The target was a TPR-region domain-containing protein from Caenorhabditis japonica, and the sequence used may represent just one domain of it. The site was a mostly helical surface, rich in acidic side chains with hydrophobic patches among them.

Target sequence: MTATITDDIVATVLESIEDRKYDDEKEKSIMIKDEANQFFKDQVYDVAIELYSVAIEIHPTAMLYGNRAQANLKRELYGSALDDADNAIAIDPSYVKGFYRRATANMALGRFKKALADYQ

The binder was an antibody Fv, with its heavy chain (HC) and light chain (LC) each numbered sequentially.

Starting design: VH: EVQLVESGGGLVQPGGSLRLSCAASGFIIKYYRLHWVRQAPGKGLEWVASILGRRNSTSYADSVKGRFTISADTSKNTAYLQMNSLRAEDTAVYYCARFAPDATVTSREKEYSDYWGQGTLVTVSS VL: DIQMTQSPSSLSASVGDRVTITCRASQSIGSYLAWYQQKPGKAPKLLIYSASNLASGVPSRFSGSRSGTDFTLTISSLQPEDFATYYCQQRHKPSYPRTFGQGTKVEIK

Modelled complex:
């Protein structure tokens, strides 16, 4: 999917969220995350990544970084996935999926020793 | 290249029915809000209906509620306007359109545009 | 429904004139207002969206502004190709009705 097509879809999603009521920016971020999750399920990863990015800008959470890491893994963007997994763990060290996704990124980058440390 | 092509217009008697089609190319209609806008001969523009396919969100002008139904078929990348109980005042050129999103809801600096079809004429006459 | 009152309904102008067209919304719509140009036999062409943003490919002589519920389209120096009918359209919320003003016909003097 081209960057122009991705941008157009993202704009339409954000516009549709303005039709819906929300009380604050945290709630808006959750609504954007829920839309990103639907695009992820549809395997439209470029749109999912961008929507997760918008949600992170509004209200960063370990879950948002973890979800973007997973979408980056699907796109084989292992460096970005590693950065996202690190950020998820930094926000919530008990977020188990963060370690799994960091290990997966490190395994893909040939960093097997680091990946094993996270699986343990 | 984004294109919208309307079809299905024609002459119909009052009380009759007609289905208009809007075939889209260059984008997946499911992800965008599509609109029908009509213009009676020599008159101004009147918004008729819209649909956002992926959320099944529809809306209608008061003048057509209960008589017109907008729908979308993702597999054919085509939107439809089913027009029932047609009246003389429904005589118009019917346009299909995809409007530019509101810039205040996007985080990107980008110039946007609309996309319109060339229209299809519906004449309701006894 | 939000009513858009557009004025004037028509005007005569010469090439080079500054032309101003106004729309007033019956209630607050923020900056969610578009301006269209339409020539006979053609689909409308977007000029301005979100009250003041030029659409892609639109000449810089066109501009839009807002003061409360009053919106203005300005053509700084009218060109021969600008003789057309102009419409405002409110875009208050995406799923709501998108009402148009009744139009302004700009004719050669």
């Amino acid at each position: 999917m081209t960057a122009t097509i991705t941008d157009d879809i993202v704009a339409t999603v954000l516009e549709s969220i303005e039709d819906r009521k929300y009380d604050d920016e945290k709630e808006k971020s959750i609504m954007i995350k829920d839309e990103a999750n639907q695009f992820f399920k549809d395997q439209v990863y470029d749109v999912a990544i961008e929507l997760y990015s918008v949600a992170i800008e509004i209200h960063p959470t370990a879950m948002l970084y973890g979800n973007r890491a997973q979408a980056n893994l699907k796109r084989e963007l292992y460096g970005s996935a590693l950065d996202d997994a690190d950020n998820a763990i930094a926000i919530d060290p008990s977020y188990v999926k963060g370690f799994y996704r960091r290990a997966t990124a490190n395994m893909a980058l040939g960093r097997f020793k680091k990946a094993l440390a996270d699986y343990q | 290249e984004v294109q919208l092509v309307e079809s299905g217009g024609g002459l119909v008697q009052p009380g009759g029915s007609l289905r208009l089609s809007c075939a889209a190319s260059g984008f997946i209609i499911k992800y965008y809000r599509l609109h029908w806008v009509r213009q009676a001969p020599g008159k101004g523009l009147e918004w008729v209906a819209s649909i956002l396919g992926r959320r099944n969100s529809t809306s209608y002008a008061d003048s057509v509620k209960g008589r017109f139904t907008i729908s979308a078929d993702t597999s054919k990348n085509t939107a439809y306007l089913q027009m029932n109980s047609l009246r003389a005042e429904d005589t118009a050129v019917y346009y299909c359109a995809r409007f530019a999103p509101d810039a205040t809801v996007t985080s990107r600096e980008k110039e946007y545009s609309d996309y319109w079809g060339q229209g299809t004429l519906v004449t309701v006459s006894s | 429904d939000i009513q858009m009152t557009q004025s004037p309904s028509s005007l005569s102008a010469s090439v080079g004139d500054r032309v101003t067209i106004t729309c007033r919304a019956s209630q607050s719509i923020g900056s969610y207002l578009a301006w269209y140009q339409q020539k006979p036999g053609k689909a409308p062409k977007l000029l301005i969206y979100s009250a003041s943003n030029l659409a892609s490919g639109v000449p810089s002589r066109f501009s839009g502004s807002r003061s409360g519920t009053d919106f203005t389209l300005t053509i700084s120096s009218l060109q021969p190709e600008d003789f057309a009918t102009y419409y405002c359209q409110q875009r208050h919320k995406p799923s709501y009705p998108r009402t148009f003003g009744q139009g302004t016909k700009v004719e050669i003097k």

All structures were computed, and every statement about binding came from a prediction of interface quality rather than a measurement. Binder residues carry HC or LC below, and residues without a chain label belong to the target.

In the starting model, HC Tyr31 and HC Tyr32 covered Ile9, while HC Arg54 and HC Arg55 paired with Glu35. The third HC loop lay across Ala11 and Glu15 and formed salt bridges to Asp7, Asp8 and Glu50. The third LC loop met Glu15 and Asp19. Each mutant was built from and compared with the incumbent, the best design up to that point.

The first mutant combined HC P101R with HC V105I and was predicted to impair binding severely. HC Pro101 had rested against Ala11, and HC Val105 against Glu15 and Glu18. The mutant could not be placed reliably, so its contacts were unknown. Arginine may have been too bulky for the proline's place, but the two substitutions were not separated.

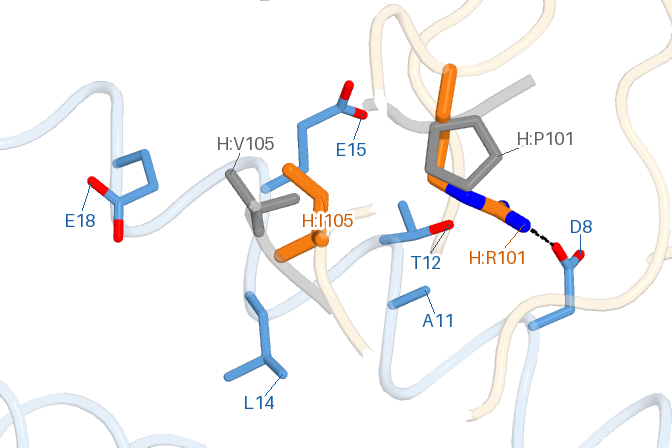
HC P101R and HC V105I near Ala11, Glu15 and Glu18, with old side chains in gray, new ones in orange and target residues in blue. In every panel, a dashed line is a polar contact in that particular model; the text follows the consensus of the predictions, so the two can differ.

Together, HC Y32F and HC Y112L were predicted to leave binding about the same, and the starting design stayed. HC Phe32 lay against Asp8 and Ile9 as the tyrosine had, suggesting that the hydroxyl was dispensable. HC Tyr112 had only grazed Asp8 and Ala11, and the leucine made no lasting contact.

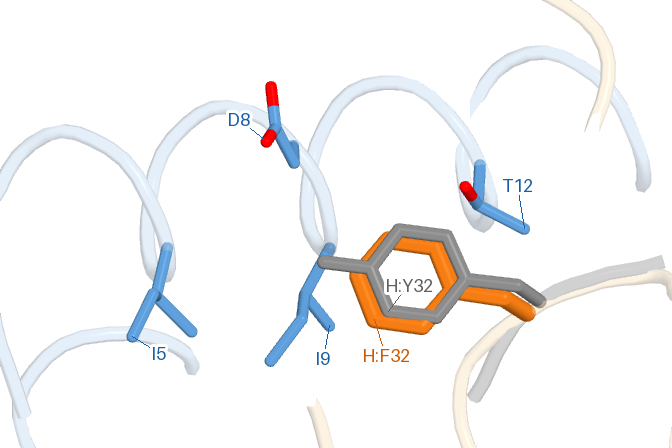
HC Y32F beside Asp8 and Ile9.

A large weakening of binding was predicted for HC P101T with LC R98S. The pair replaced the proline on Ala11 and an arginine that brushed Glu15, and no dependable model of the complex emerged. Proline restricts the backbone, so its loss may have loosened the HC loop, although the LC substitution could also have contributed.

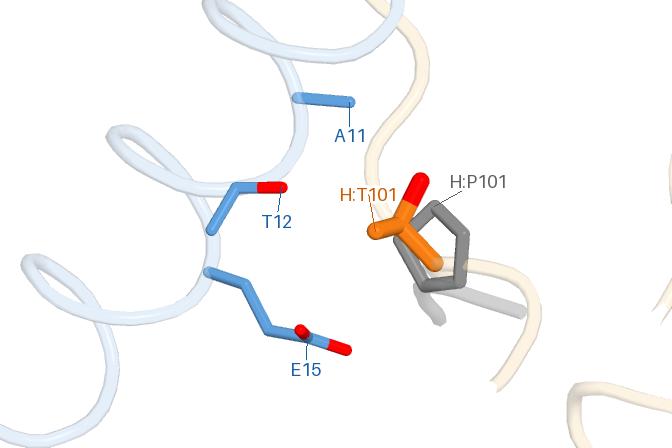
HC P101T with Ala11, Thr12 and Glu15.

HC V105L alone made no appreciable difference to predicted binding and was not kept. Leucine leaned on Glu15 and Glu18 just as valine had, so the position appeared to accept a slightly larger aliphatic side chain without profiting from it.

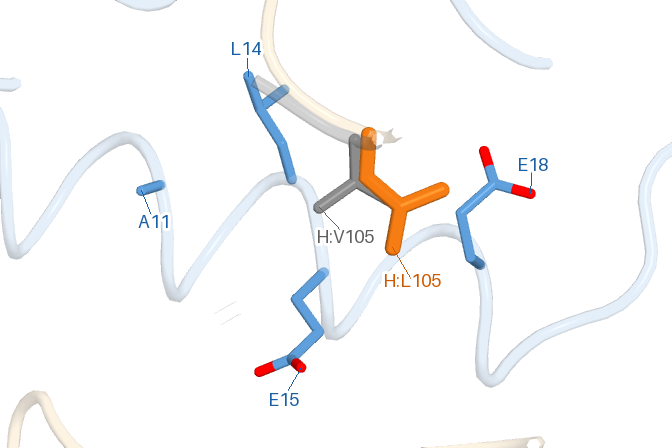
HC V105L among Ala11, Leu14, Glu15 and Glu18.

Pairing HC Y31G with LC P94K was predicted to weaken binding greatly. HC Tyr31 had covered Ile9 and Phe39, and LC Pro94 had sat against Glu15 and Asp19. Glycine has no side chain to cover a hydrophobic patch, which offered a plausible cause, but the mutant's placement was too uncertain to confirm it.

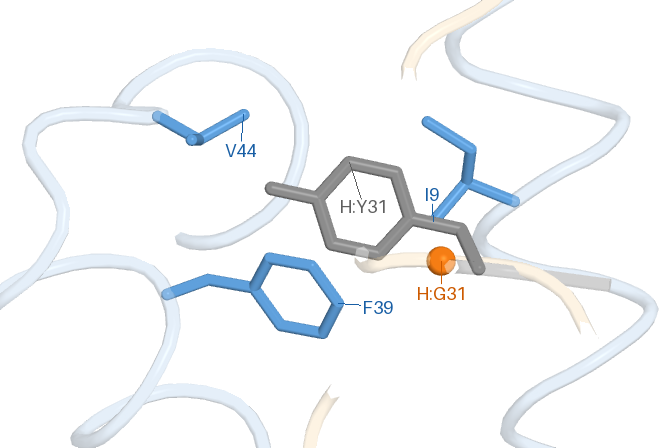
HC Y31G near Ile9, Phe39 and Val44.

The mutant carrying HC Y31R and HC R54K was predicted to impair binding sharply. Both original residues had touched Phe39, and HC Arg54 had also formed a salt bridge with Glu35. No trustworthy new contacts could be read. A charged, flexible arginine probably suited Ile9 and Phe39 less well than a ring did, and lysine's shorter reach may have added to the loss.

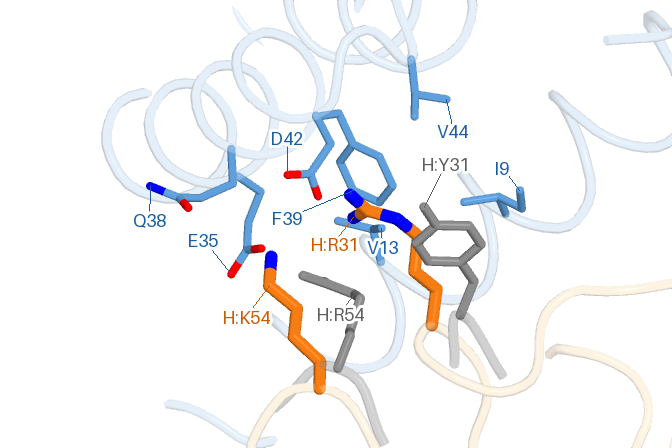
HC Y31R and HC R54K, laid onto the earlier design's pose, near Ile9, Glu35 and Phe39.

HC Y32F with HC S107R was predicted to strengthen binding greatly, and this mutant became the incumbent. HC Phe32 preserved the contacts with Asp8 and Ile9. Whereas HC Ser107 had made no stable contact, the arginine formed salt bridges with Glu50 and Glu57 and lay against Val54. Nearby, HC Val105 took over contact with Ala11 from HC Thr106. The arginine was the likelier source of the gain, given its new partners and the earlier neutral mutant containing HC Y32F, but it was never tested alone.

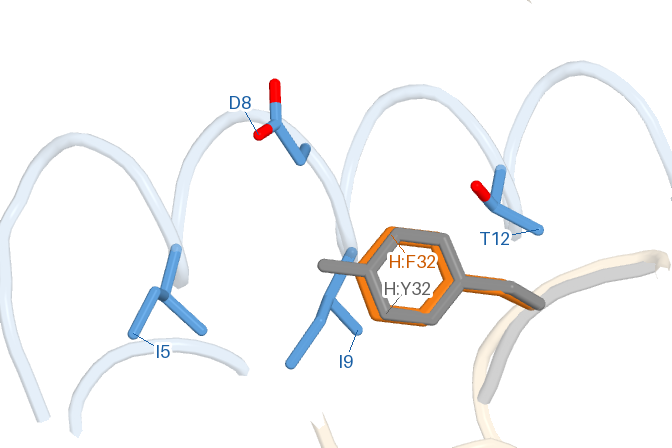
HC Y32F with Ile5, Asp8, Ile9 and Thr12.

On that background, HC R55P and LC P94L were predicted to weaken binding and were dropped. HC Arg55 had paired with Glu35 despite lying near the like-charged Arg20, whereas proline only skimmed Ser16 and Glu35. HC Arg54 also left Glu35, joining HC Lys30 in new salt bridges to Asp42. LC Pro94 had contacted Glu15 and Asp19, but leucine scarcely reached Asp19, and LC Ser95 lost a hydrogen bond there. The new bridges apparently did not cover these losses.

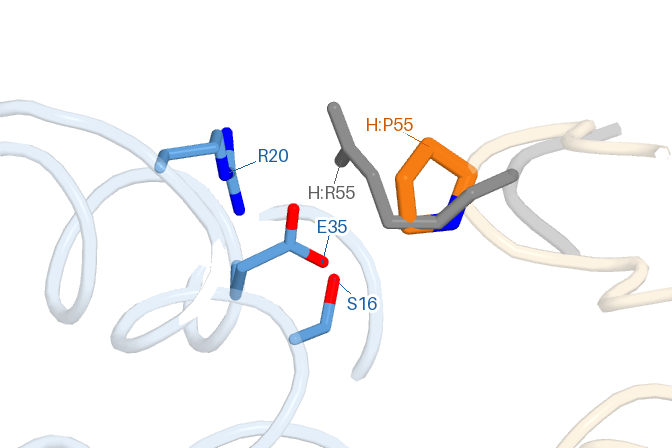
HC R55P beside Ser16, Arg20 and Glu35.

Next came HC Y112R with LC P94G, which were predicted to improve binding and were both carried forward. HC Arg112 replaced a glancing contact at Asp8 with salt bridges to Asp7 and Asp8, which the earlier leucine could not have offered. LC Gly94 exchanged the proline's packing for a backbone hydrogen bond to Asp19. LC Ser95 lost its hydrogen bonds to Asp19, while LC Lys93 traded a hydrogen bond to the Glu18 backbone for a salt bridge with that residue. Better charge pairing on either chain could have explained the gain.

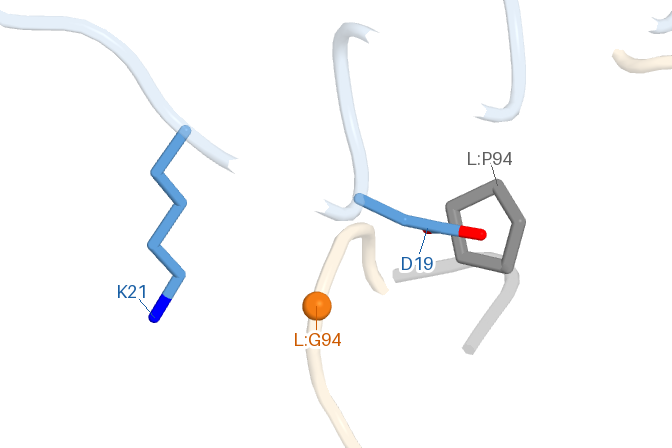
LC P94G near Asp19 and Lys21, with the old binder laid onto the new pose.

Binding was predicted to weaken with HC Y31F and HC F32I, so neither was retained. HC Phe31 still met Ile9 and Phe39, HC Ile32 still met Asp8 and Ile9, and HC Leu52 gained contact with Thr12. These contacts did not explain the decline.

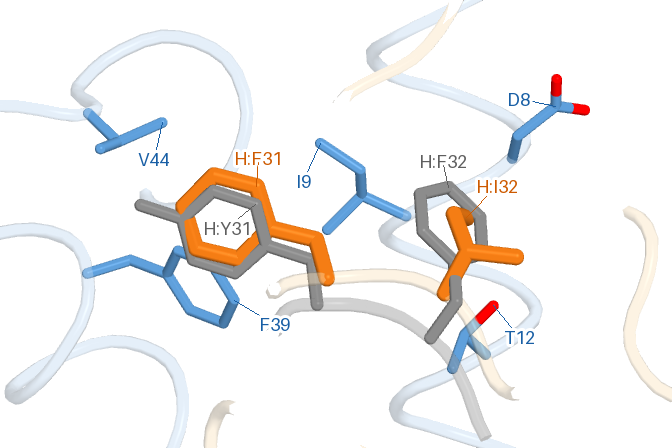
HC Y31F and HC F32I near Asp8, Ile9 and Phe39.

By itself, HC P101S was predicted to impair binding. Serine kept the contact with Ala11 and added a hydrogen bond to its backbone, but the neighbouring contacts shifted. HC Asp102 lost its backbone hydrogen bond to Glu15, and its negative charge now lay near that glutamate. HC Ala103 replaced HC Val105 against Leu14 and Glu15. Proline therefore seemed to hold the loop in a favorable shape, consistent with both earlier mutants that removed it.

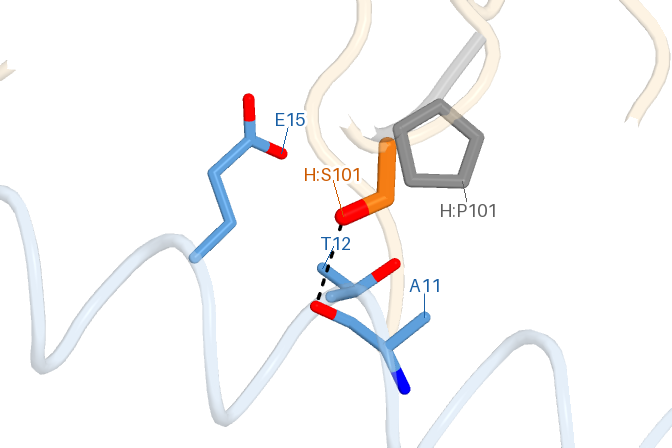
HC P101S beside Ala11, Thr12 and Glu15.

HC Y31F, this time with LC R98T, was predicted to weaken binding, and the incumbent stood. The ring again stayed on Ile9 and Phe39. In the incumbent, LC Arg98 formed a salt bridge with Asp19, whereas threonine found no steady partner. That loss was a reasonable explanation, although both mutants containing HC Y31F fared worse, so the tyrosine hydroxyl may also have mattered.

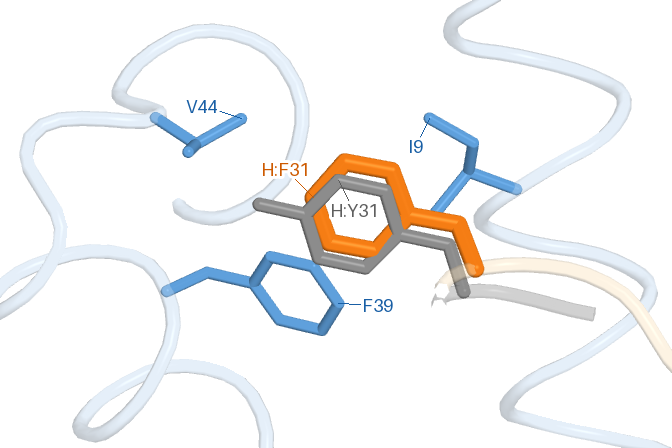
HC Y31F with Ile9, Phe39 and Val44.

The single substitution HC K110R was predicted to strengthen binding and entered the incumbent. Lysine and arginine both bridged Asp7 and Asp8, so no new partner accounted for the gain. The broad guanidinium group may have made better hydrogen bonds with the adjacent carboxylates.

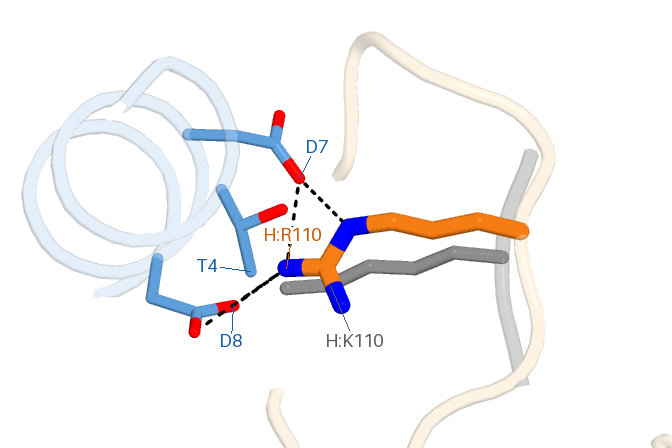
HC K110R near Thr4, Asp7 and Asp8.

With HC R108H, predicted binding was essentially unchanged, and the substitution was not adopted. HC Arg108 had formed salt bridges in the starting design but by now only rested against Asp7, a contact that histidine also supplied.

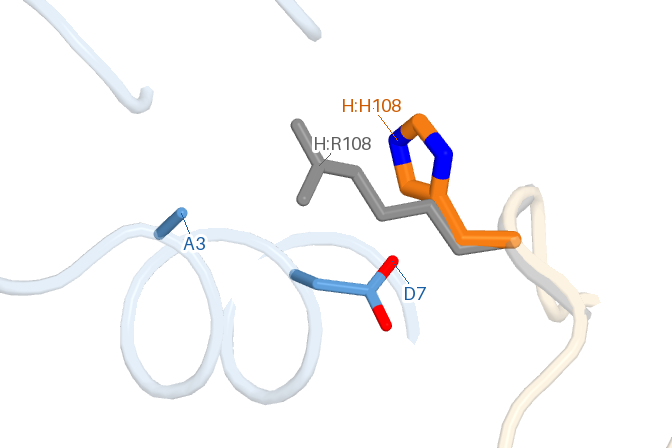
HC R108H beside Ala3 and Asp7.

The best design overall carried HC Y32F, HC S107R, HC K110R, HC Y112R and LC P94G. Together these were predicted to improve binding greatly over the start, with a confidently modelled interface.

Final design: VH: EVQLVESGGGLVQPGGSLRLSCAASGFIIKYFRLHWVRQAPGKGLEWVASILGRRNSTSYADSVKGRFTISADTSKNTAYLQMNSLRAEDTAVYYCARFAPDATVTRRERERSDYWGQGTLVTVSS VL: DIQMTQSPSSLSASVGDRVTITCRASQSIGSYLAWYQQKPGKAPKLLIYSASNLASGVPSRFSGSRSGTDFTLTISSLQPEDFATYYCQQRHKGSYPRTFGQGTKVEIK

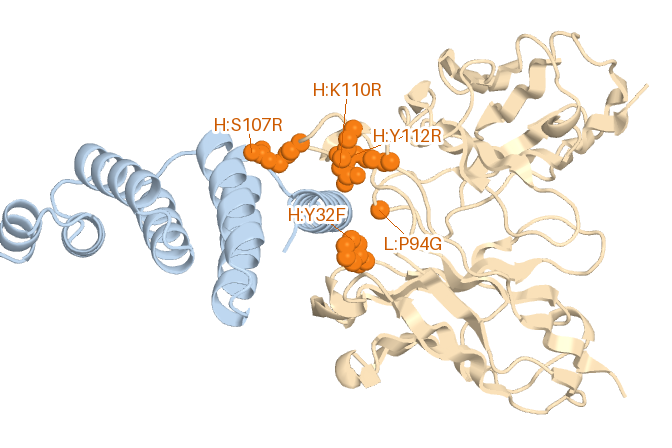
The whole final complex, with the target in pale blue, the binder in pale orange and side chains that differ from the start as orange spheres.

The predictions favored positive charge within reach of the target's acidic clusters: HC Arg107 at Glu50 and Glu57, and HC Arg110 and HC Arg112 at Asp7 and Asp8, alongside HC Arg98 at Asp8. Only at HC 110 was arginine's advantage isolated. HC Arg54 and HC Arg55 held Glu35, while LC Lys93, LC Arg98 and the backbone of LC Gly94 engaged Glu18 and Asp19. For packing, the models favored tyrosine at HC 31 over Ile9 and Phe39, an aromatic ring at HC 32 and proline at HC 101. Leucine was tolerated at HC 105, as was histidine at HC 108.

The predictions argued most directly against replacing HC Pro101. On the evidence of paired substitutions, they also disfavored changing HC Tyr31 or giving up the arginines facing Glu35 and Asp19.